# Side-chain edits in a minibinder against a LuxR-family regulator

The starting design is an 84-residue minibinder that sets a strand and three helices against a two-component transcriptional regulator of the LuxR family, from Actinomycetes.

Target sequence: MRTLSSSLVEERPLLRLFVITGVRLYREGLVVALGGRPEVTAVAGAGSCQEALAAAREFRPDIALLDMSMVESAETARVLTRLVPTVKIVGLAVPETESDVLACAEAGVAGYVPRDGSLVDLVTTLRHVARGETVCSPQMAAVLMRRVAALTRERQPSRSAVTLTRREREIVDLISAGMANREIARELGIELCTVKNHVHNILEKLGVRRRTEVVGLARAWV

Starting binder: SSPSLTVEKDENGKGRILFPENKEPATDEEIKEFILEILRTNGLDESLLSEFFGDSDTFSAEEVWDFFGYLEEEYGVFGAEFQQ

Structure prediction before any mutation:
Amino acid sequence: MRTLSSSLVEERPLLRLFVITGVRLYREGLVVALGGRPEVTAVAGAGSCQEALAAAREFRPDIALLDMSMVESAETARVLTRLVPTVKIVGLAVPETESDVLACAEAGVAGYVPRDGSLVDLVTTLRHVARGETVCSPQMAAVLMRRVAALTRERQPSRSAVTLTRREREIVDLISAGMANREIARELGIELCTVKNHVHNILEKLGVRRRTEVVGLARAWV
Amino acid sequence: SSPSLTVEKDENGKGRILFPENKEPATDEEIKEFILEILRTNGLDESLLSEFFGDSDTFSAEEVWDFFGYLEEEYGVFGAEFQQ
């Protein structure tokens, strides 16, 4: 008797889906249509954000399909994530503007189906999201990348001109290599107290309080 | 109240379409009326019901899923913009 490979089990995740939209026939049609998929073990629907929040903890969805045209959708996504911390949110009928894309991202949406998306697009998105992947268009990805860059500049306006001296950079490299201050002193041929003073100045210049934060910051810099 | 449909599957993968009051299975008449409403809302000919199901008055969950697959393939019924 040959043991079948575990790949059959790994290819068919067992998903509990929660369809949240005020449009009754769309909701009920999706519940039935999605229920026919082999990856799906249960599908429930909610006609309002209030119904969704009332049912979410008991139903315990893996993925919530949330109609992003609803006024309360962003807040609903945030509350759902608090009620069921493992839930992934897929946005339905996402409008195509930059502000709508950012609103979806800020609400923690893991995937989206645009306003003209098909059921095939939805099922494809569900498979990606079930694997922990995020689905977005190249245009949406560009919007998100620009927003991240802008947020990074806003967090760093007071540090943008900080320049480490050559000696300070040498010490940062040795810290990142895991050397203690005594080892750094020996490596550079300087006094231990001099190393400590350099480390103190490095911490002040980088705006961090702990040596371990220098390692993390240096990795992000590279 | 306006309870929502659910679908649940047993350990063998056999599915049931449930109307939410007491989680009882949808009757064949309820399923038929639901299908007819889907067809009407999407501007589709109600004769598609008899073309696919014949004169049957019973509708298993699997047959309903097959019909919904046909509707999606032929007409794209379950796209986000078709529900008005």

All structures here are predicted, and every binding outcome is computed from them rather than measured.

The binder's first strand makes backbone hydrogen bonds with target Thr41 and Val43. Its first and third helices lie against the target helix running from Arg24 to Gly36, with Phe34, Glu37, Ile38 and Thr41 of the binder gathered around target Leu25. Its fourth helix follows the target loop around Arg115.

Each variant is made from, and compared with, the baseline, meaning the best design so far. An edit is carried forward only when its variant becomes the baseline.

1. Phe68→His alters a third-helix ring that rests on target Gly29, Val32 and Ala33. Bearing this substitution, the binder is predicted to bind the target less strongly. No reliable pose emerges, but a polar imidazole probably suits this nonpolar patch less well.

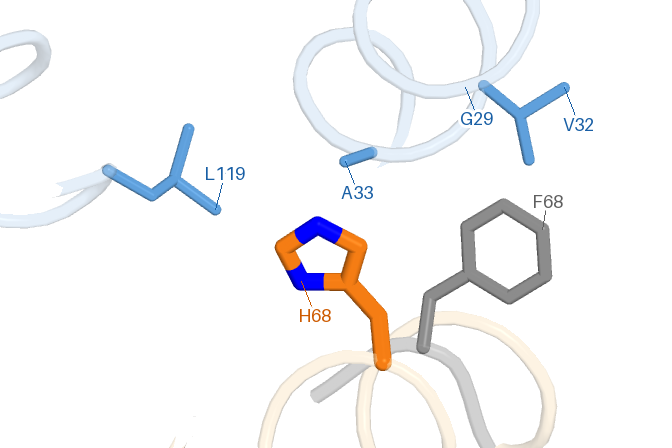
Phe68→His laid onto the baseline pose, with the old side chain gray, the new one orange, and target Gly29, Val32, Ala33 and Leu119 blue. These views use one predicted model apiece and draw its polar contacts as dashes; the text follows the consensus of the predictions, so the two can differ.

2. Glu81→Phe replaces a fourth-helix residue that shares a backbone hydrogen bond with target Arg115 and touches Asp116. In silico, the edit should leave affinity about the same. The ring reaches target Leu25 and Tyr26, while binder Phe34, Glu62 and Val64 gain contacts and Trp65 and Phe78 lose some. These changes may cancel.

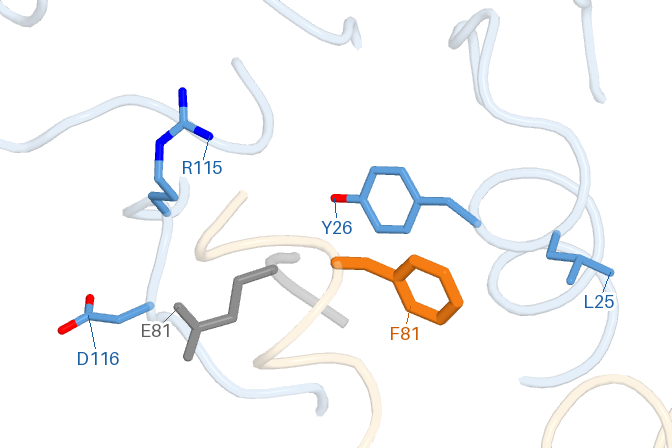
Glu81→Phe with target Leu25, Tyr26, Arg115 and Asp116.

3. Ile38→Tyr changes a first-helix residue lying against target Leu25. The variant is predicted to lose affinity. Its placement is uncertain, though one possible cost is burying a hydroxyl without a hydrogen-bond partner.

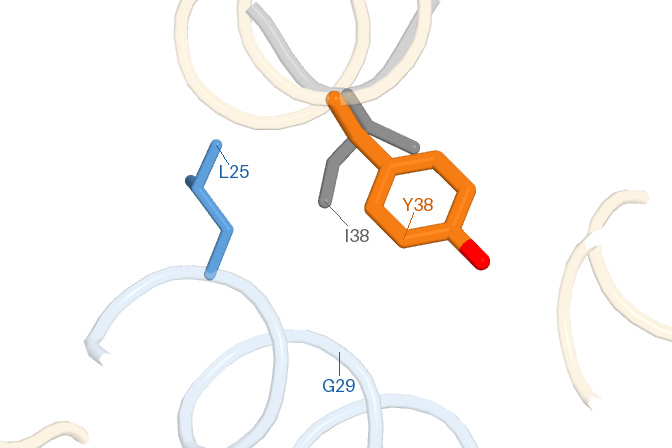
Ile38→Tyr beside target Leu25 and Gly29.

4. Phe34→Val shortens a first-helix side chain spanning target Leu25, Glu28 and Val32. With valine here, the binder is expected to bind less strongly. The new contacts cannot be assigned, but valine is probably too short to bridge successive turns of the target helix.

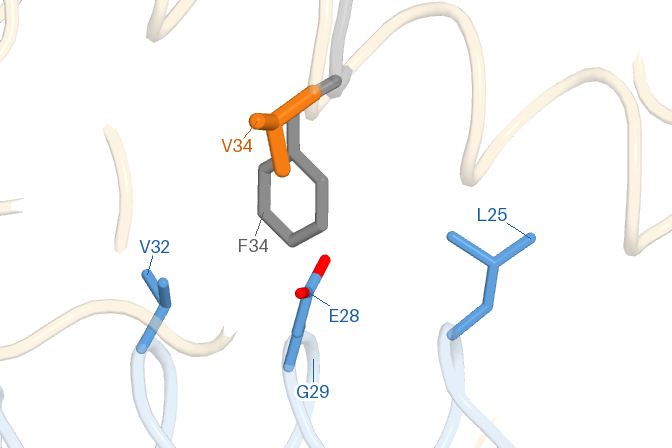
Phe34→Val laid onto the baseline pose, with target Leu25, Glu28, Gly29 and Val32.

5. Leu5→Asn edits the loop before the first strand, where leucine touches target Glu28. In silico, this should lower affinity. The complex has no dependable geometry; leucine may cover the nonpolar stem of the glutamate better than an amide can.

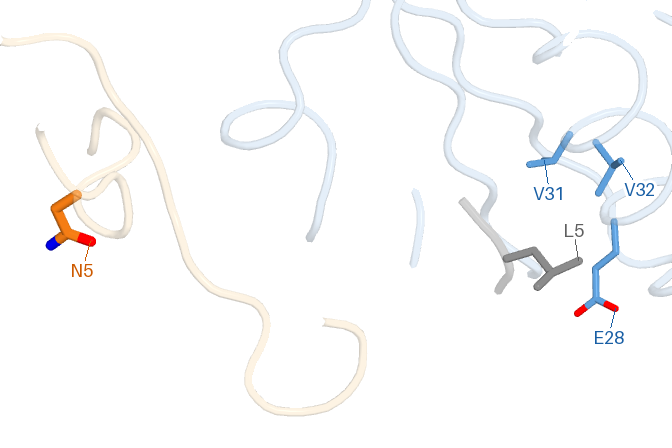
Leu5→Asn laid onto the baseline pose, with target Glu28, Val31 and Val32.

6. Thr6→Val exchanges a hydroxyl for a methyl on the first strand, against target Ala44. The variant roughly keeps its predicted affinity. Valine has much the same shape and touches the same alanine, suggesting that the hydroxyl contributes little.

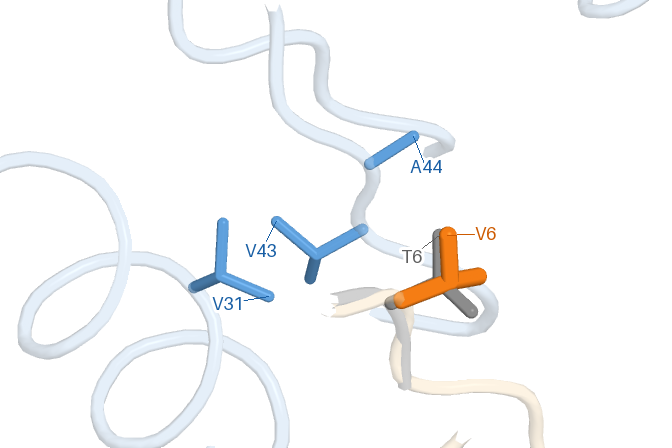
Thr6→Val near target Val31, Val43 and Ala44.

7. Val7→Asn replaces a strand residue that contacts target Val31 and Gly35 and pairs with the backbone of Val43. Bearing asparagine, the binder is predicted to bind less strongly. It cannot be placed with confidence, but an amide is plausibly costly to bury between the target's helix and strand.

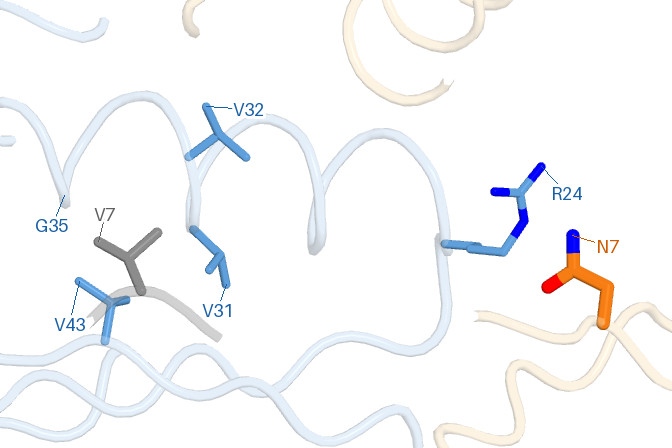
Val7→Asn laid onto the baseline pose, with target Val31, Val32, Gly35 and Val43.

8. Trp65→Ser removes a third-helix indole that covers target Val32, Gly35 and Gly36 and hydrogen-bonds to the Val32 backbone. In silico, the edit should raise affinity, and the variant becomes the baseline. Serine bonds to the backbone of target Ala33 and touches Ala33 and Gly36. Binder Val64 now reaches target Val32, although binder Lys9 loses its packing against target Val40. The smaller residue may let the two helices settle together more comfortably.

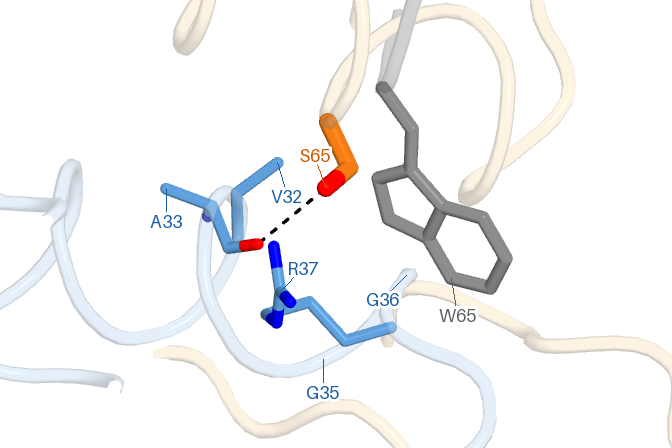
Trp65→Ser with target Val32, Ala33, Gly35, Gly36 and Arg37.

9. Ser4→Ala takes the hydroxyl from a loop residue that hydrogen-bonds to target Arg27 and touches Gly45. The variant loses computed affinity. Its pose is unresolved, but alanine cannot make that side-chain bond and probably offers little in exchange.

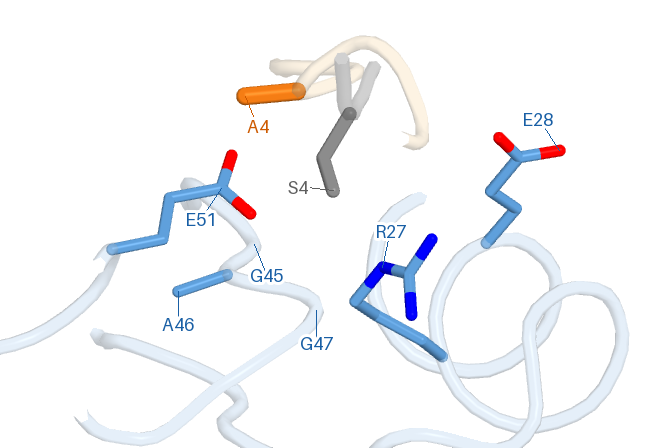
Ser4→Ala near target Arg27, Glu28, Gly45 and Glu51.

10. Glu81→Phe is now made on the Ser65 baseline, where the glutamate only grazes target Arg115. With this substitution, the binder is predicted to bind more strongly, and it becomes the baseline. The ring again meets target Leu25 and Tyr26. The contrast with variant 2 suggests that an edit's value depends on what it displaces: here the glutamate has almost no contact to give up.

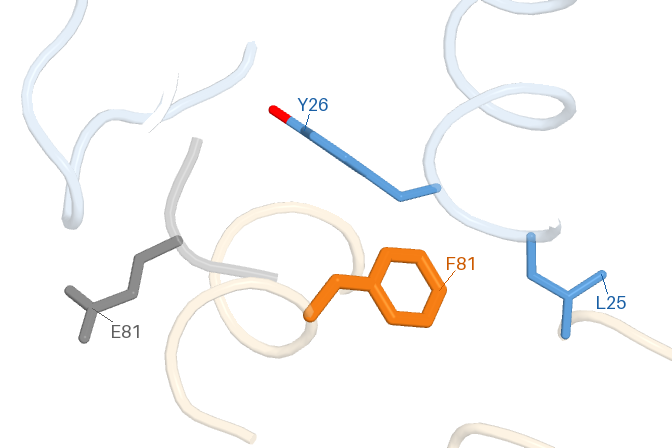
Glu81→Phe beside target Leu25 and Tyr26, with the earlier binder laid onto the new pose.

11. Phe68→Tyr adds a hydroxyl to the ring over target Gly29, Val32 and Ala33. In silico, this should lower affinity sharply. Tyrosine retains Gly29 and Ala33 but leaves Val32, and binder Leu5 parts from target Val31. Taken with the histidine variant, this suggests a close-fitting patch that tolerates polar atoms poorly.

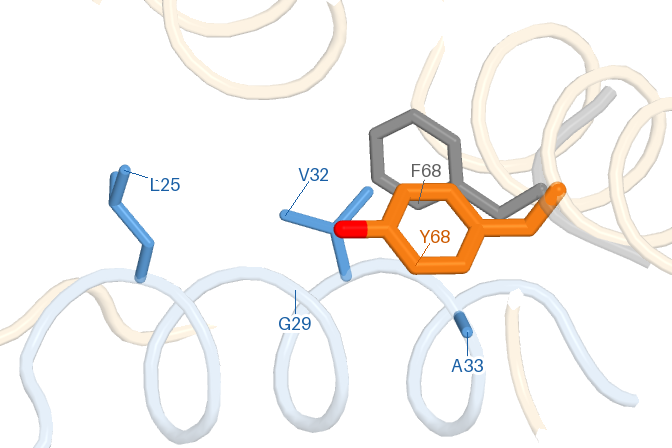
Phe68→Tyr with target Leu25, Gly29, Val32 and Ala33.

12. Ile38→Phe replaces the branched side chain against target Leu25. The variant gains greatly in predicted affinity and becomes the baseline. The ring still touches Leu25, binder Phe34 gains contact there, and binder Phe78 meets target Ala33. Binder Leu5 and Ile17 lose contact with target Val31 and Val32, respectively. Fuller packing around Leu25 is the likely benefit. Tyrosine's result in variant 3 therefore points to its hydroxyl more than its size, although the baselines differ.

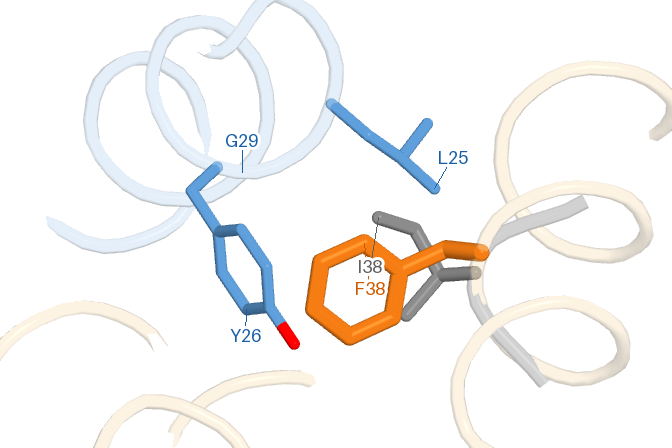
Ile38→Phe beside target Leu25, Tyr26 and Gly29.

13. Gly69→Glu adds a charge at a third-helix position with no steady target contact. Bearing glutamate, the binder is expected to bind with about unchanged strength. A salt bridge forms with target Arg37, but its benefit may be offset by the cost of desolvating and ordering two flexible side chains.

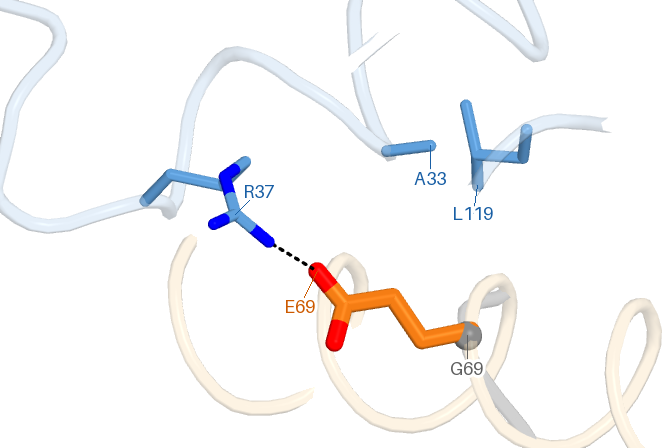
Gly69→Glu with target Ala33, Arg37 and Leu119.

14. Ser4→Phe replaces the serine that bonds to target Arg27 and touches Gly45. In silico, this should not appreciably alter affinity. The ring lies against target Arg27, Gly47 and Glu51, while binder Leu5 leaves target Glu28 and binder Phe34 leaves target Val32. Unlike alanine, phenylalanine seems to supply enough packing to repay the losses.

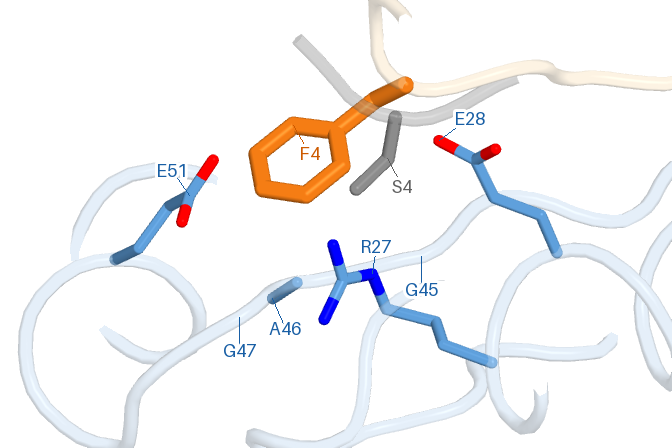
Ser4→Phe near target Arg27, Gly45, Gly47 and Glu51.

15. Phe81→Val removes a ring that, in the current baseline, sits among target Thr21, Val23, Tyr26, Leu30, Asp67 and Leu92. The variant is predicted to lose affinity. Valine makes no lasting target contact, so this largely nonpolar pocket appears to require reach as well as hydrophobicity.

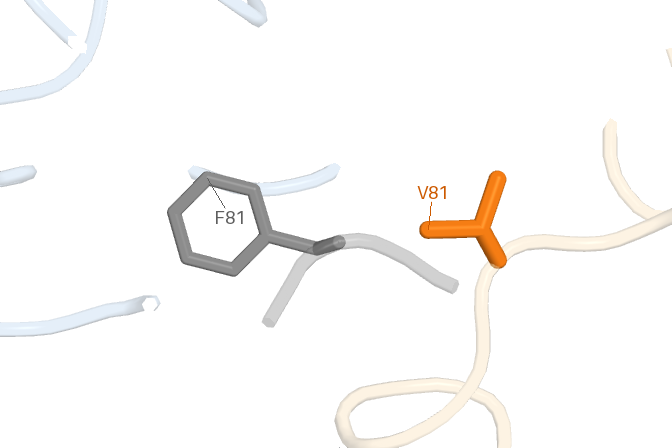
Phe81→Val, with the earlier binder laid onto the new pose and no target residue close enough to draw.

16. Val7→Ile adds one carbon to the strand residue that touches target Val31 and Gly35 and pairs with Val43. With isoleucine, the binder is predicted to bind far less strongly. Yet those interactions persist, isoleucine also reaches target Val32, and binder Lys9 regains its packing against target Val40. The contacts do not explain the loss, though crowding is possible.

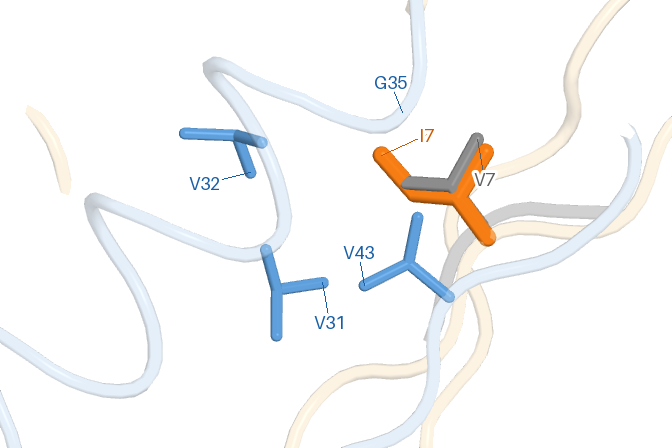
Val7→Ile with target Val31, Val32, Gly35 and Val43.

17. Thr6→Met lengthens the strand side chain resting on target Ala44. In silico, the edit should raise affinity, and the variant becomes the baseline. Methionine keeps Ala44 and extends to target Phe59. Its flexible thioether suits an aromatic neighbor, and this extra reach probably distinguishes it from threonine and valine.

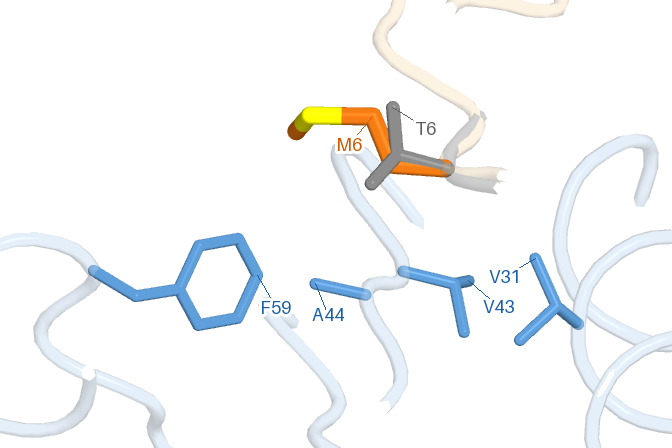
Thr6→Met with target Val31, Val43, Ala44 and Phe59.

The best design overall is variant 17, which combines Trp65→Ser, Glu81→Phe, Ile38→Phe and Thr6→Met. Its interface is modelled with confidence, and it is predicted to bind far more strongly than the starting design.

Final binder: SSPSLMVEKDENGKGRILFPENKEPATDEEIKEFILEFLRTNGLDESLLSEFFGDSDTFSAEEVSDFFGYLEEEYGVFGAFFQQ

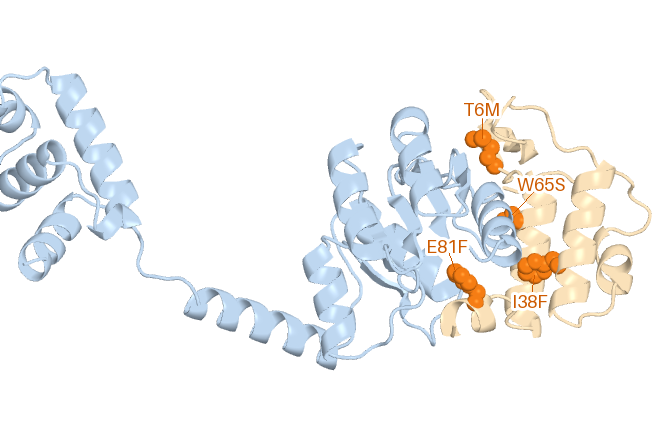
The final complex, with the target pale blue, the binder pale orange, and binder Met6, Phe38, Ser65 and Phe81 as orange spheres.

For this target, the predictions favor nonpolar rings along the helix from Leu25 to Ala33. Binder Phe34 and Phe38 gather around target Leu25, while binder Phe68 and Phe78 cover target Gly29 and Ala33. Farther along, near target Gly36, a small serine at binder position 65 is preferred to tryptophan. Position 81 favors a ring long enough to enter the pocket by target Tyr26 and Leu30, a benefit seen once Ser65 is present.

On the binder's paired strand, the predictions favor valine at position 7 and a long nonpolar side chain at 6 that reaches target Phe59. Position 4 can engage target Arg27 through either a hydrogen bond or aromatic packing. The final model also holds a salt bridge from binder Glu37 to target Arg24, hydrogen bonds from binder Lys9 and Glu72 to the target backbone, and binder Phe82 against the target's Arg115 loop, although these positions, like 78, are untested.

The models disfavor polar replacements at binder positions 5, 7, 38 and 68, even a single hydroxyl on a ring. They also disfavor shortening 34 or 81 to valine, alanine at 4, and isoleucine at 7. An added contact alone, such as the salt bridge from position 69, does not ensure higher predicted affinity.